Designing a minibinder against a cupin barrel protein

The target is a Cupin 2 conserved barrel domain-containing protein from Eubacteriales, possibly one domain of it: MEKYYLVKAEDIPQAYNDSGFAMSELLAGTYEGGIRNYKCFLKAGCHVSPELRKEETVLLMFGKGTGYIYSKNEMHNITELSFYAPDFDKEPYTIHAIQDMEFILTVVEMNQWDKELFEASHVRLPFFLQVSDAVKYDQDCKGPHTTSWHILSPKMLGRIMVGVVRAEGEGTTEKGHPKVHQWNYCVGNSDFSLTVDDCPAVNHRAGDWSFIPAGPDHALVAEQGKEVYYVWYEHYTREKDFCIALAKGEEFDGKY

Our starting binder has 63 residues: MEEERIVLETTDTESINKIINEQKDAGFEEVINKEGDLLVFLDKEGEAVARFLWSGDKAYIYI

Folding the sequences together gives this model.
């Protein structure tokens, strides 16, 4: 297992089908815990209705372009970094691109406990949120030019947590998460350094995707005049560990 | 991939309380979330040995 994986935006295939849609799996086979991530591209003026999933959580992370998304009774404009989770297979949903769109589509398997937690939490789906409407949070690891948002509250979609960090000329430096895997989706005009433990720093730019397995320390920091803007997407490797964190109110403390 | 475990689903408060008391009698550490709908018992190593999740009157119990 590598300490981290990085997919550069320029290396992601844009194999459009006849409907103007392209979809490629990111880092296939690097995680066996029931999460599959796909990079998607949708040409302006085109639309797509993604495959419905009866027993898997789907989360869409709209990182570039504009458009709208709708299902039977809801329509949402996509004008900035936005997030959508469908109500499983209950109804179709459709994405329309006004400008060329890029987004991540993640598929998360739910074990029996995840399904029961979802039922007990009375989560309302479909879920939609634009980053400007999200709840901000503060933590000691952030500087004065860093803003952070929580996108998914605990228990909404199983053992996953999602947030956003935006910073200028700085970023975040974090102790490793021994119980939590982390993926990063860079957006906007991001151009920053990713440092994992003692590994040489690598450049992480808008459109890039990275995976940091549970354990290593990591830092995502931009030089003066450059931007950090990314979605962090975390998954607890064991349901028991997430359950303990929830019981203690510590799911966001980074101890895991 | 799910681990094999004993999973009970019940609305019977007496049975729920009996199982809870068994965990207390075994000396496991009791942790309950703020909302009161998630109860976990921990061993000395901090591993969850029993978990109780309520959805209304129904409890899902993992041992």
């Amino acid at each position: 297992m590598e300490k981290y994986y990085l997919v550069k935006a320029e290396d992601i295939p844009q194999a459009y089908n006849d409907s103007g849609f392209a979809m490629s799996e990111l880092l296939a086979g690097t995680y066996e815990g029931g999460i599959r991530n796909y990079k998607c591209f949708l040409k302006a003026g085109c639309h797509v209705s993604p495959e419905l999933r009866k027993e898997e959580t789907v989360l869409l992370m709209f990182g570039k372009g504009t458009g709208y998304i709708y299902s039977k009774n809801e329509m949402h404009n996509i004008t900035e970094l936005s997030f959508y989770a469908p109500d499983f297979d209950k109804e179709p949903y459709t994405i329309h691109a006004i400008q060329d769109m890029e987004f991540i589509l993640t598929v998360v398997e739910m074990n029996q406990w995840d399904k029961e937690l979802f039922e007990a939490s009375h989560v309302r789906l479909p879920f939609f949120l634009q980053v400007s409407d999200a709840v901000k949070y503060d933590q000691d690891c952030k500087g004065p030019h860093t803003t952070s948002w929580h996108i998914l509250s605990p228990k909404m979609l199983g053992r996953i947590m999602v947030g956003v960090v935006r910073a200028e000329g700085e970023g975040t430096t974090e102790k490793g998460h021994p119980k939590v895997h982390q993926w990063n989706y860079c957006v906007g005009n991001s151009d920053f350094s990713l440092t994992v433990d003692d590994c040489p720093a690598v450049n992480h730019r808008a459109g890039d995707w990275s995976f940091i397995p549970a354990g290593p320390d990591h830092a995502l920091v931009a030089e003066q005049g450059k931007e950090v803007y990314y979605v962090w997407y975390e998954h607890y490797t064991r349901e028991k560990d997430f359950c303990i964190a929830l019981a203690k109110g510590e799911e966001f403390d980074g101890k895991y | 991939m799910e681990e094999e475990r004993i999973v009970l689903e019940t609305t019977d408060t007496e049975s729920i309380n009996k199982i809870i008391n068994e965990q207390k009698d075994a000396g496991f550490e009791e942790v309950i979330n703020k909302e009161g709908d998630l109860l976990v018992f921990l061993d000395k190593e901090g591993e969850a040995v029993a978990r109780f999740l309520w959805s209304g009157d129904k409890a899902y119990i993992y041992i």

The site comprises two largely helical stretches of the target, Gln112 to Ala120 and Arg238 to Lys248. They offer nonpolar surface at Trp113, Leu117, Cys243, Ile244 and Ala247, among charged side chains. The binder meets them with its strands and loops.

All structures and binding effects here are model predictions, and experiments might tell a different story. Each variant is built on the best design so far, the incumbent, and compared with it. Replacements always refer to the binder.

1. With E2S, the modelled interface is essentially unchanged, and the incumbent stays. The binder's loop residue Glu2 only grazes target Asn111 and Gln112, and serine only grazes Lys240. A salt bridge from binder Asp37 to target Lys155 disappears at no evident cost.

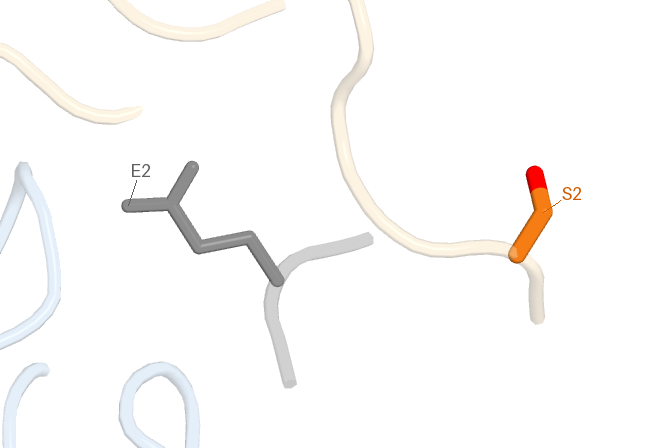
E2S, with the old binder laid onto the new pose and no target residue near enough to draw; close-ups show old side chains in gray, new ones in orange and target residues in blue. Only one of the repeated predictions is pictured each time, with dashes for its possible hydrogen bonds; the text goes by what most predictions agree on, which may be fewer bonds.

2. Under L42P/R51K, the modelled interface deteriorates sharply, and no reliable pose emerges. In the incumbent, Leu42 in strand 3 rests on target Ile244, while Arg51 in strand 4 touches Cys243 and pairs with Glu239. Proline disrupts strand hydrogen bonding and lysine has less reach than arginine, so either could be responsible.

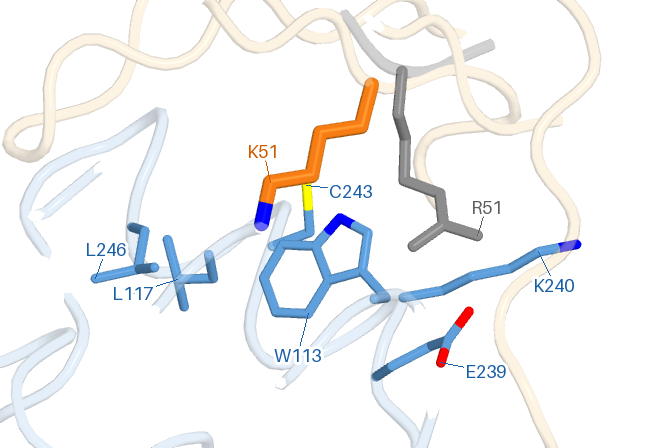
R51K, laid onto the earlier pose, with target Trp113, Leu117, Glu239, Lys240, Cys243 and Leu246.

3. L53Q makes the modelled interface deteriorate. Leu53, in strand 4, lies against target Glu116, Leu117 and Ala120, whereas glutamine merely brushes the last two. Binder Leu38 also loses touch with target Cys243. A polar amide probably suits this greasy patch poorly.

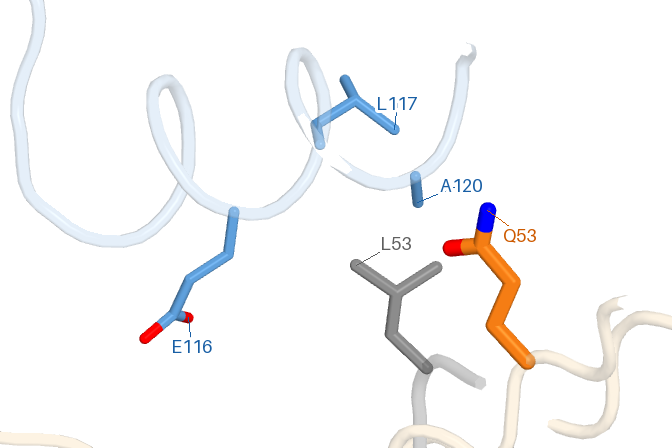
L53Q with target Glu116, Leu117 and Ala120.

4. For L53I/Y60F, the modelled interface holds level, so we keep the incumbent. Isoleucine retains target Leu117 and trades Glu116 and Ala120 for Trp113. In strand 5, phenylalanine lacks the hydrogen bond from Tyr60 to target Glu119, but lies against both Glu116 and Glu119. Preserved hydrophobic bulk may explain why the pair is tolerated.

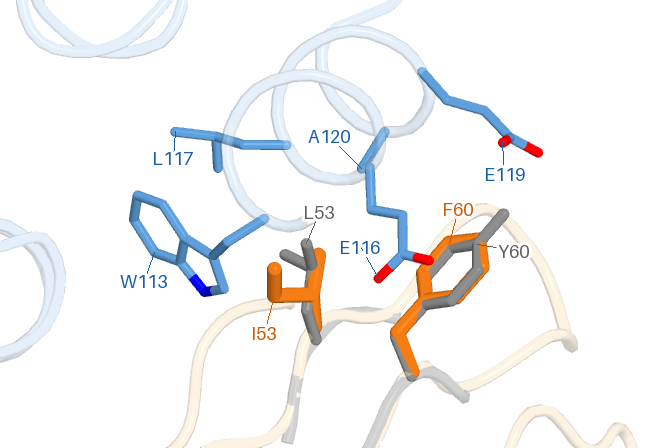
L53I/Y60F with target Trp113, Glu116, Leu117, Glu119 and Ala120.

5. N33I/L53M brings a large deterioration of the modelled interface. The incumbent sets its loop residue Asn33 against target Ala247 and Leu53 against the other helix, but the variant has no dependable placement. Isoleucine may strain the loop, or flexible methionine may fit less snugly; we cannot separate the two.

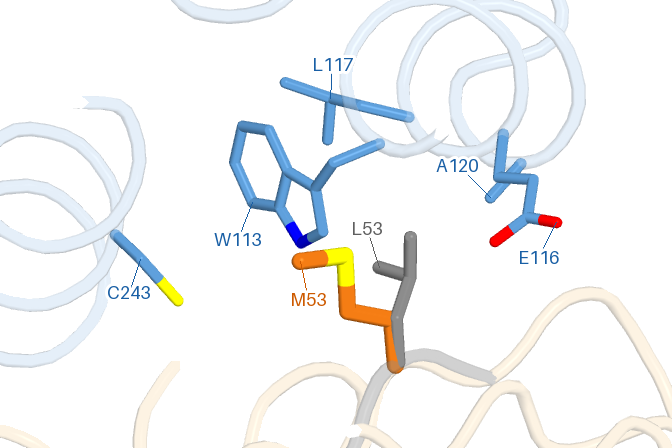
L53M, laid onto the earlier pose, with target Trp113, Glu116, Leu117, Ala120 and Cys243.

6. E2L leaves the modelled interface much as it was, and is not kept. Leucine gives up the faint contacts of Glu2 and finds no lasting partner. A backbone hydrogen bond appears between binder Asn33 and target Ala247, without noticeable benefit.

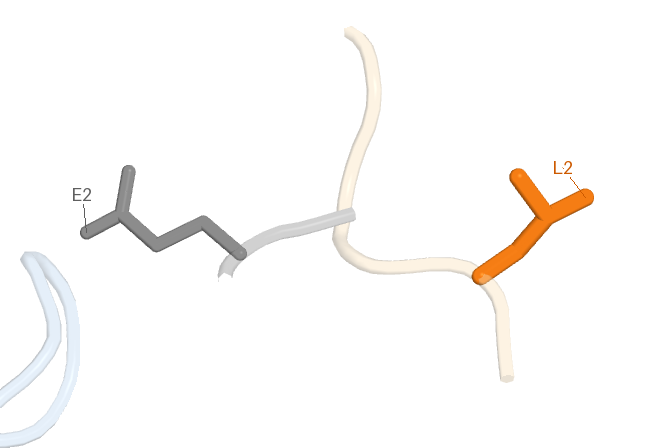
E2L, with the old binder laid onto the new pose and no target residue in drawing range.

7. With L53A, the modelled interface deteriorates severely. The pose becomes uncertain once a methyl group stands in for the leucine covering target Glu116, Leu117 and Ala120. Taken with the glutamine and isoleucine variants, this suggests that position 53 needs both size and nonpolar character.

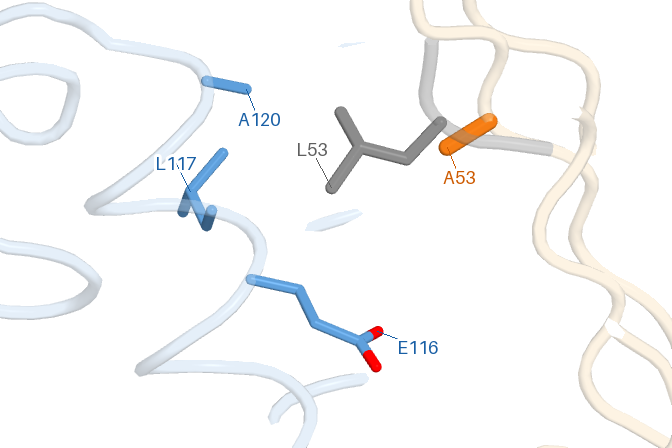
L53A with target Glu116, Leu117 and Ala120.

8. L38I improves the modelled interface and becomes the incumbent. This strand 3 residue keeps target Leu246 and Ala247 but releases Cys243. Binder Val40 now reaches target Ile244, and the backbone bond from Asn33 to Ala247 forms here too. Isoleucine branches near the backbone and favors strands, so it may seat the sheet better on this helix.

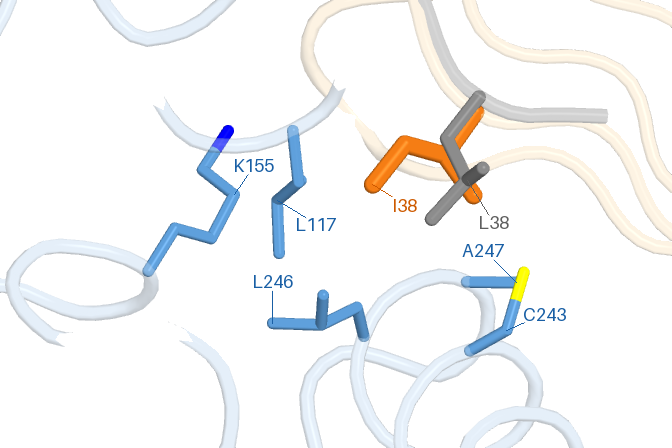
L38I with target Leu117, Lys155, Cys243, Leu246 and Ala247.

9. On E3G/R5F, the modelled interface deteriorates. Both positions lie in strand 1, where Glu3 skims target Arg238 and Lys240 and the incumbent's Arg5 has no stable partner. Glycine makes no lasting contact, while phenylalanine settles on target Gln112 and Glu116. Glycine may loosen the strand, or an aromatic ring may suit those polar neighbors poorly.

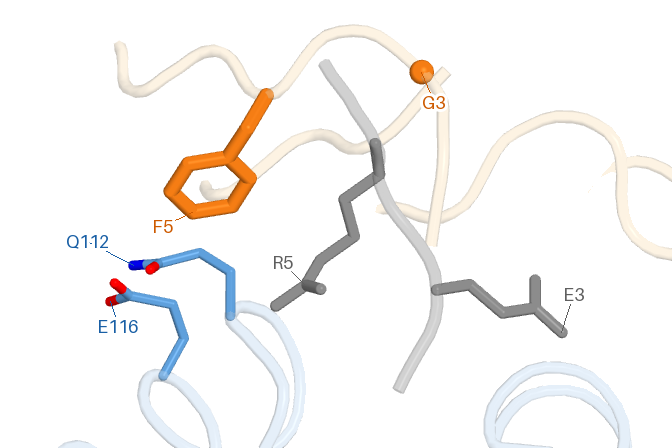
E3G/R5F, with the old binder laid onto the new pose, beside target Gln112 and Glu116.

10. E2W causes the modelled interface to deteriorate. Neither glutamate nor tryptophan holds on to the target here, so the contacts do not explain the loss.

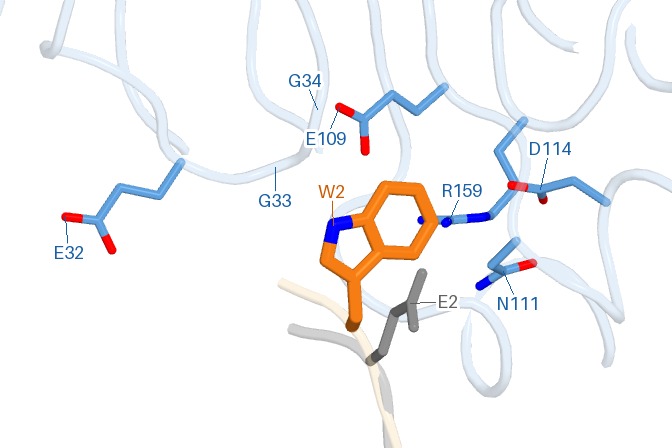
E2W with target Glu32, Gly33, Gly34, Glu109, Asn111, Asp114 and Arg159.

11. After A48G, the modelled interface deteriorates greatly, leaving no trustworthy pose. The binder's loop residue Ala48 nestles against target Lys240 and Ile244. Glycine removes that methyl group and frees the backbone, which probably costs both a close fit and a well-defined loop.

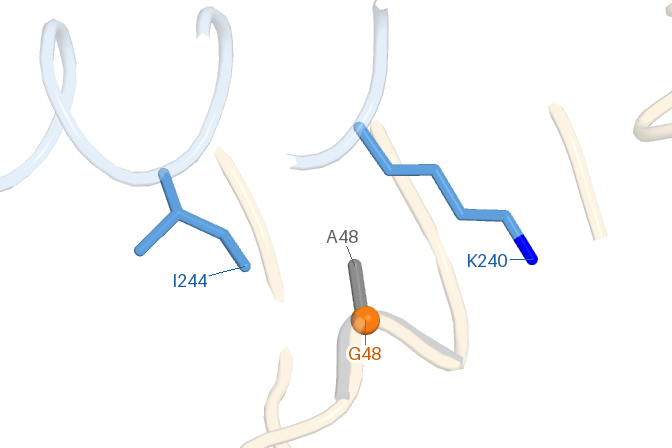
A48G, laid onto the earlier pose, with target Lys240 and Ile244.

12. With R51F/S55N, the modelled interface deteriorates. Arg51 lies along target Glu239, Lys240 and Cys243, forming a salt bridge with the glutamate; phenylalanine touches just Trp113 and Cys243. Further along strand 4, asparagine keeps the contact of Ser55 with target Ala120 and adds a hydrogen bond to His122. Losing the charge pair is a plausible cause, but neither replacement is tested alone.

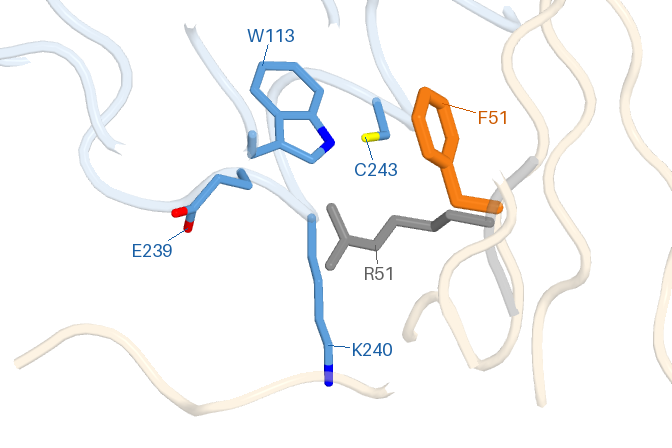
R51F with target Trp113, Glu239, Lys240 and Cys243.

13. N33F/E47Q sees the modelled interface deteriorate steeply, with no convincing docked arrangement. Phenylalanine may crowd the place where binder Asn33 bonds to the backbone of target Ala247. Neutral glutamine cannot reproduce the salt bridge from the binder's loop residue Glu47 to target Arg238. Either change could matter.

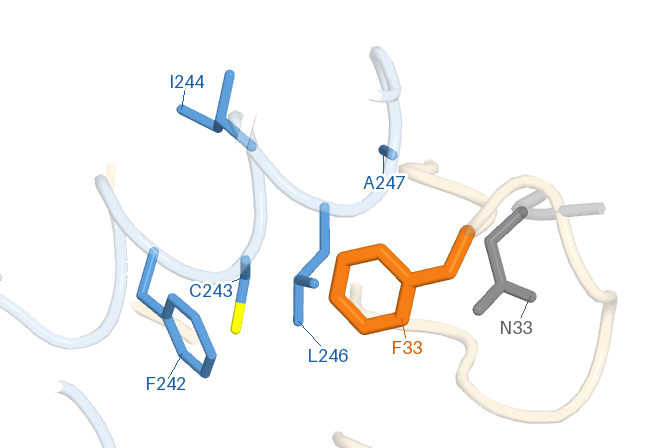
N33F with target Phe242, Cys243, Ile244, Leu246 and Ala247.

14. With E4K, the modelled interface improves, giving us a new incumbent. Neither side chain at this strand 1 position engages the target, so the effect appears indirect. Neighboring Arg5 now touches target Gln112 and forms a salt bridge with Glu116, while binder Leu53 reaches Trp113. Reversing the charge may ease the strand's approach to a surface rich in glutamates.

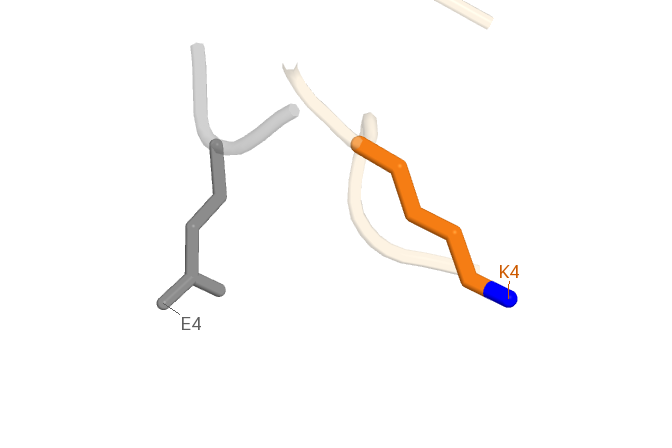
E4K, with the old binder laid onto the new pose and no target residue close enough to show.

15. Under R5T, the modelled interface deteriorates. Short, neutral threonine loses both of the arginine's partners, target Gln112 and Glu116, and binder Leu53 slips off Trp113. Position 5 seems to benefit from a long, positive side chain, which neither threonine nor the earlier phenylalanine supplies.

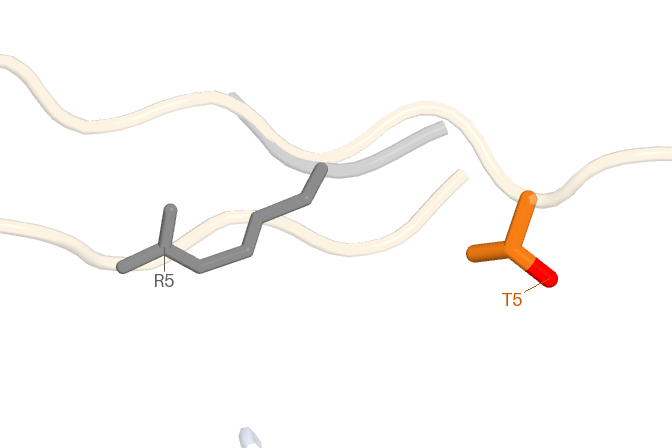
R5T, with the old binder laid onto the new pose and no target residue within drawing distance.

16. For E2W/V31I, the modelled interface improves, and both replacements are carried forward. Where Glu2 had no steady partner, tryptophan lies against target Trp113, Glu239, Lys240 and Cys243 and hydrogen-bonds to Glu239. In strand 2, isoleucine covers target Ala247 and Lys248, as valine did. The backbone of binder Met1 bonds to target Lys240, while Arg51 gains Trp113 and gives up its salt bridge, and Val40 leaves Ile244.

The buried ring is a tempting explanation, yet E2W alone was unfavorable in variant 10. It may depend on Lys4, Ile31 or both, and we cannot divide the credit.

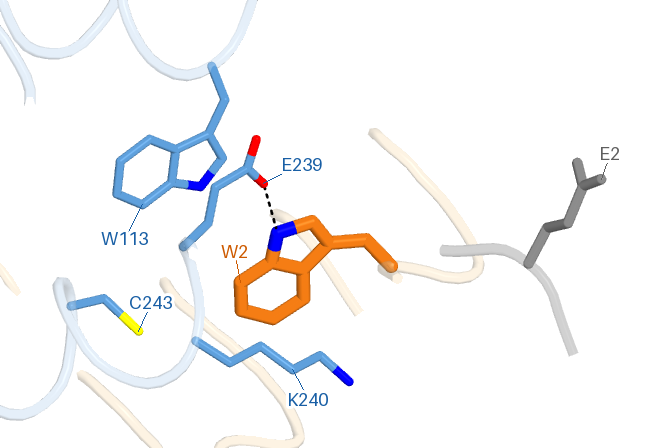
E2W, with the old binder laid onto the new pose, among target Trp113, Glu239, Lys240 and Cys243.

17. I20K makes the modelled interface deteriorate dramatically. Position 20, in the binder's first helix, has no steady target contact with either residue. Nevertheless, binder Met1 loses its bond to target Lys240, and Trp2 loses Cys243 and its hydrogen bond to Glu239. Perhaps the charge disturbs hydrophobic packing inside the binder and displaces its N-terminus.

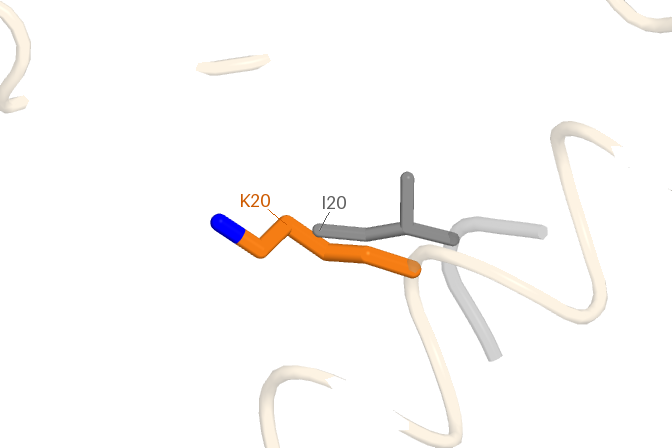
I20K, with no target residue near enough to appear.

18. With I32T, the modelled interface deteriorates heavily, and the pose can no longer be trusted. Ile32 in strand 2 only just reaches target Ala247, too little to explain the loss. The smaller, polar threonine may weaken the fold supporting binder Ile31 and Asn33.

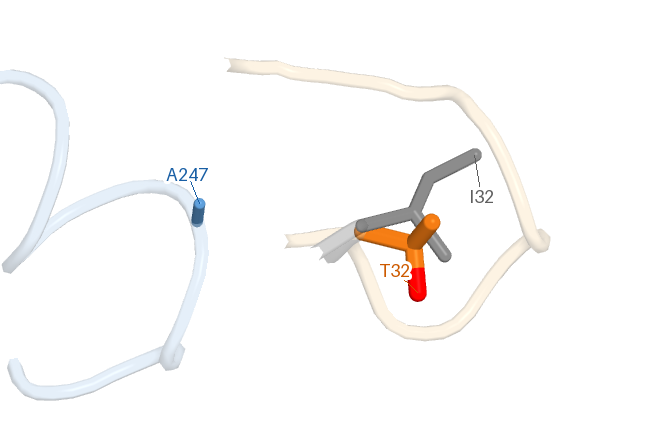
I32T, laid onto the earlier pose, with target Ala247.

The best design overall is variant 16, carrying E2W/E4K/V31I/L38I. Its modelled interface is confidently predicted and greatly improved over the start: MWEKRIVLETTDTESINKIINEQKDAGFEEIINKEGDILVFLDKEGEAVARFLWSGDKAYIYI

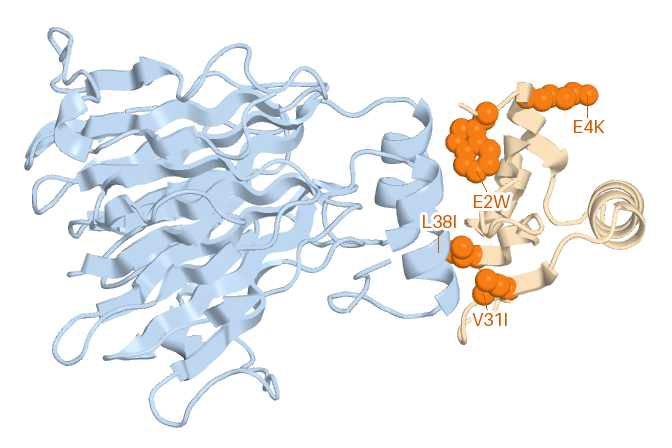
The whole final complex, with the target pale blue, the binder pale orange and side chains that differ from the start as orange spheres.

What does this target want? The predictions favor nonpolar coverage of both helical stretches. Binder Ile31, Ile38, Val40, Leu42 and Ala48 cover the stretch from target Lys240 to Lys248, with Asn33 bonding to the backbone of Ala247. Against target Glu116 to Ala120, position 53 prefers leucine or perhaps isoleucine, with an aromatic residue nearby at 60. Binder Trp2, Arg51 and Tyr62 gather around target Trp113, although Trp2 is favored only in the company of Lys4 and Ile31.

Around this core, the preferred design pairs binder Arg5 with target Glu116 and binder Glu47 with target Arg238, and has lysine at position 4. The predictions argue against a small or polar residue at 53, glycine at 48, threonine at 5, and polar replacements for Ile20 or Ile32, which probably support the fold. Proline at 42, hydrophobic residues at 33 and replacements of Arg51 also warrant caution, though each is seen only alongside another change.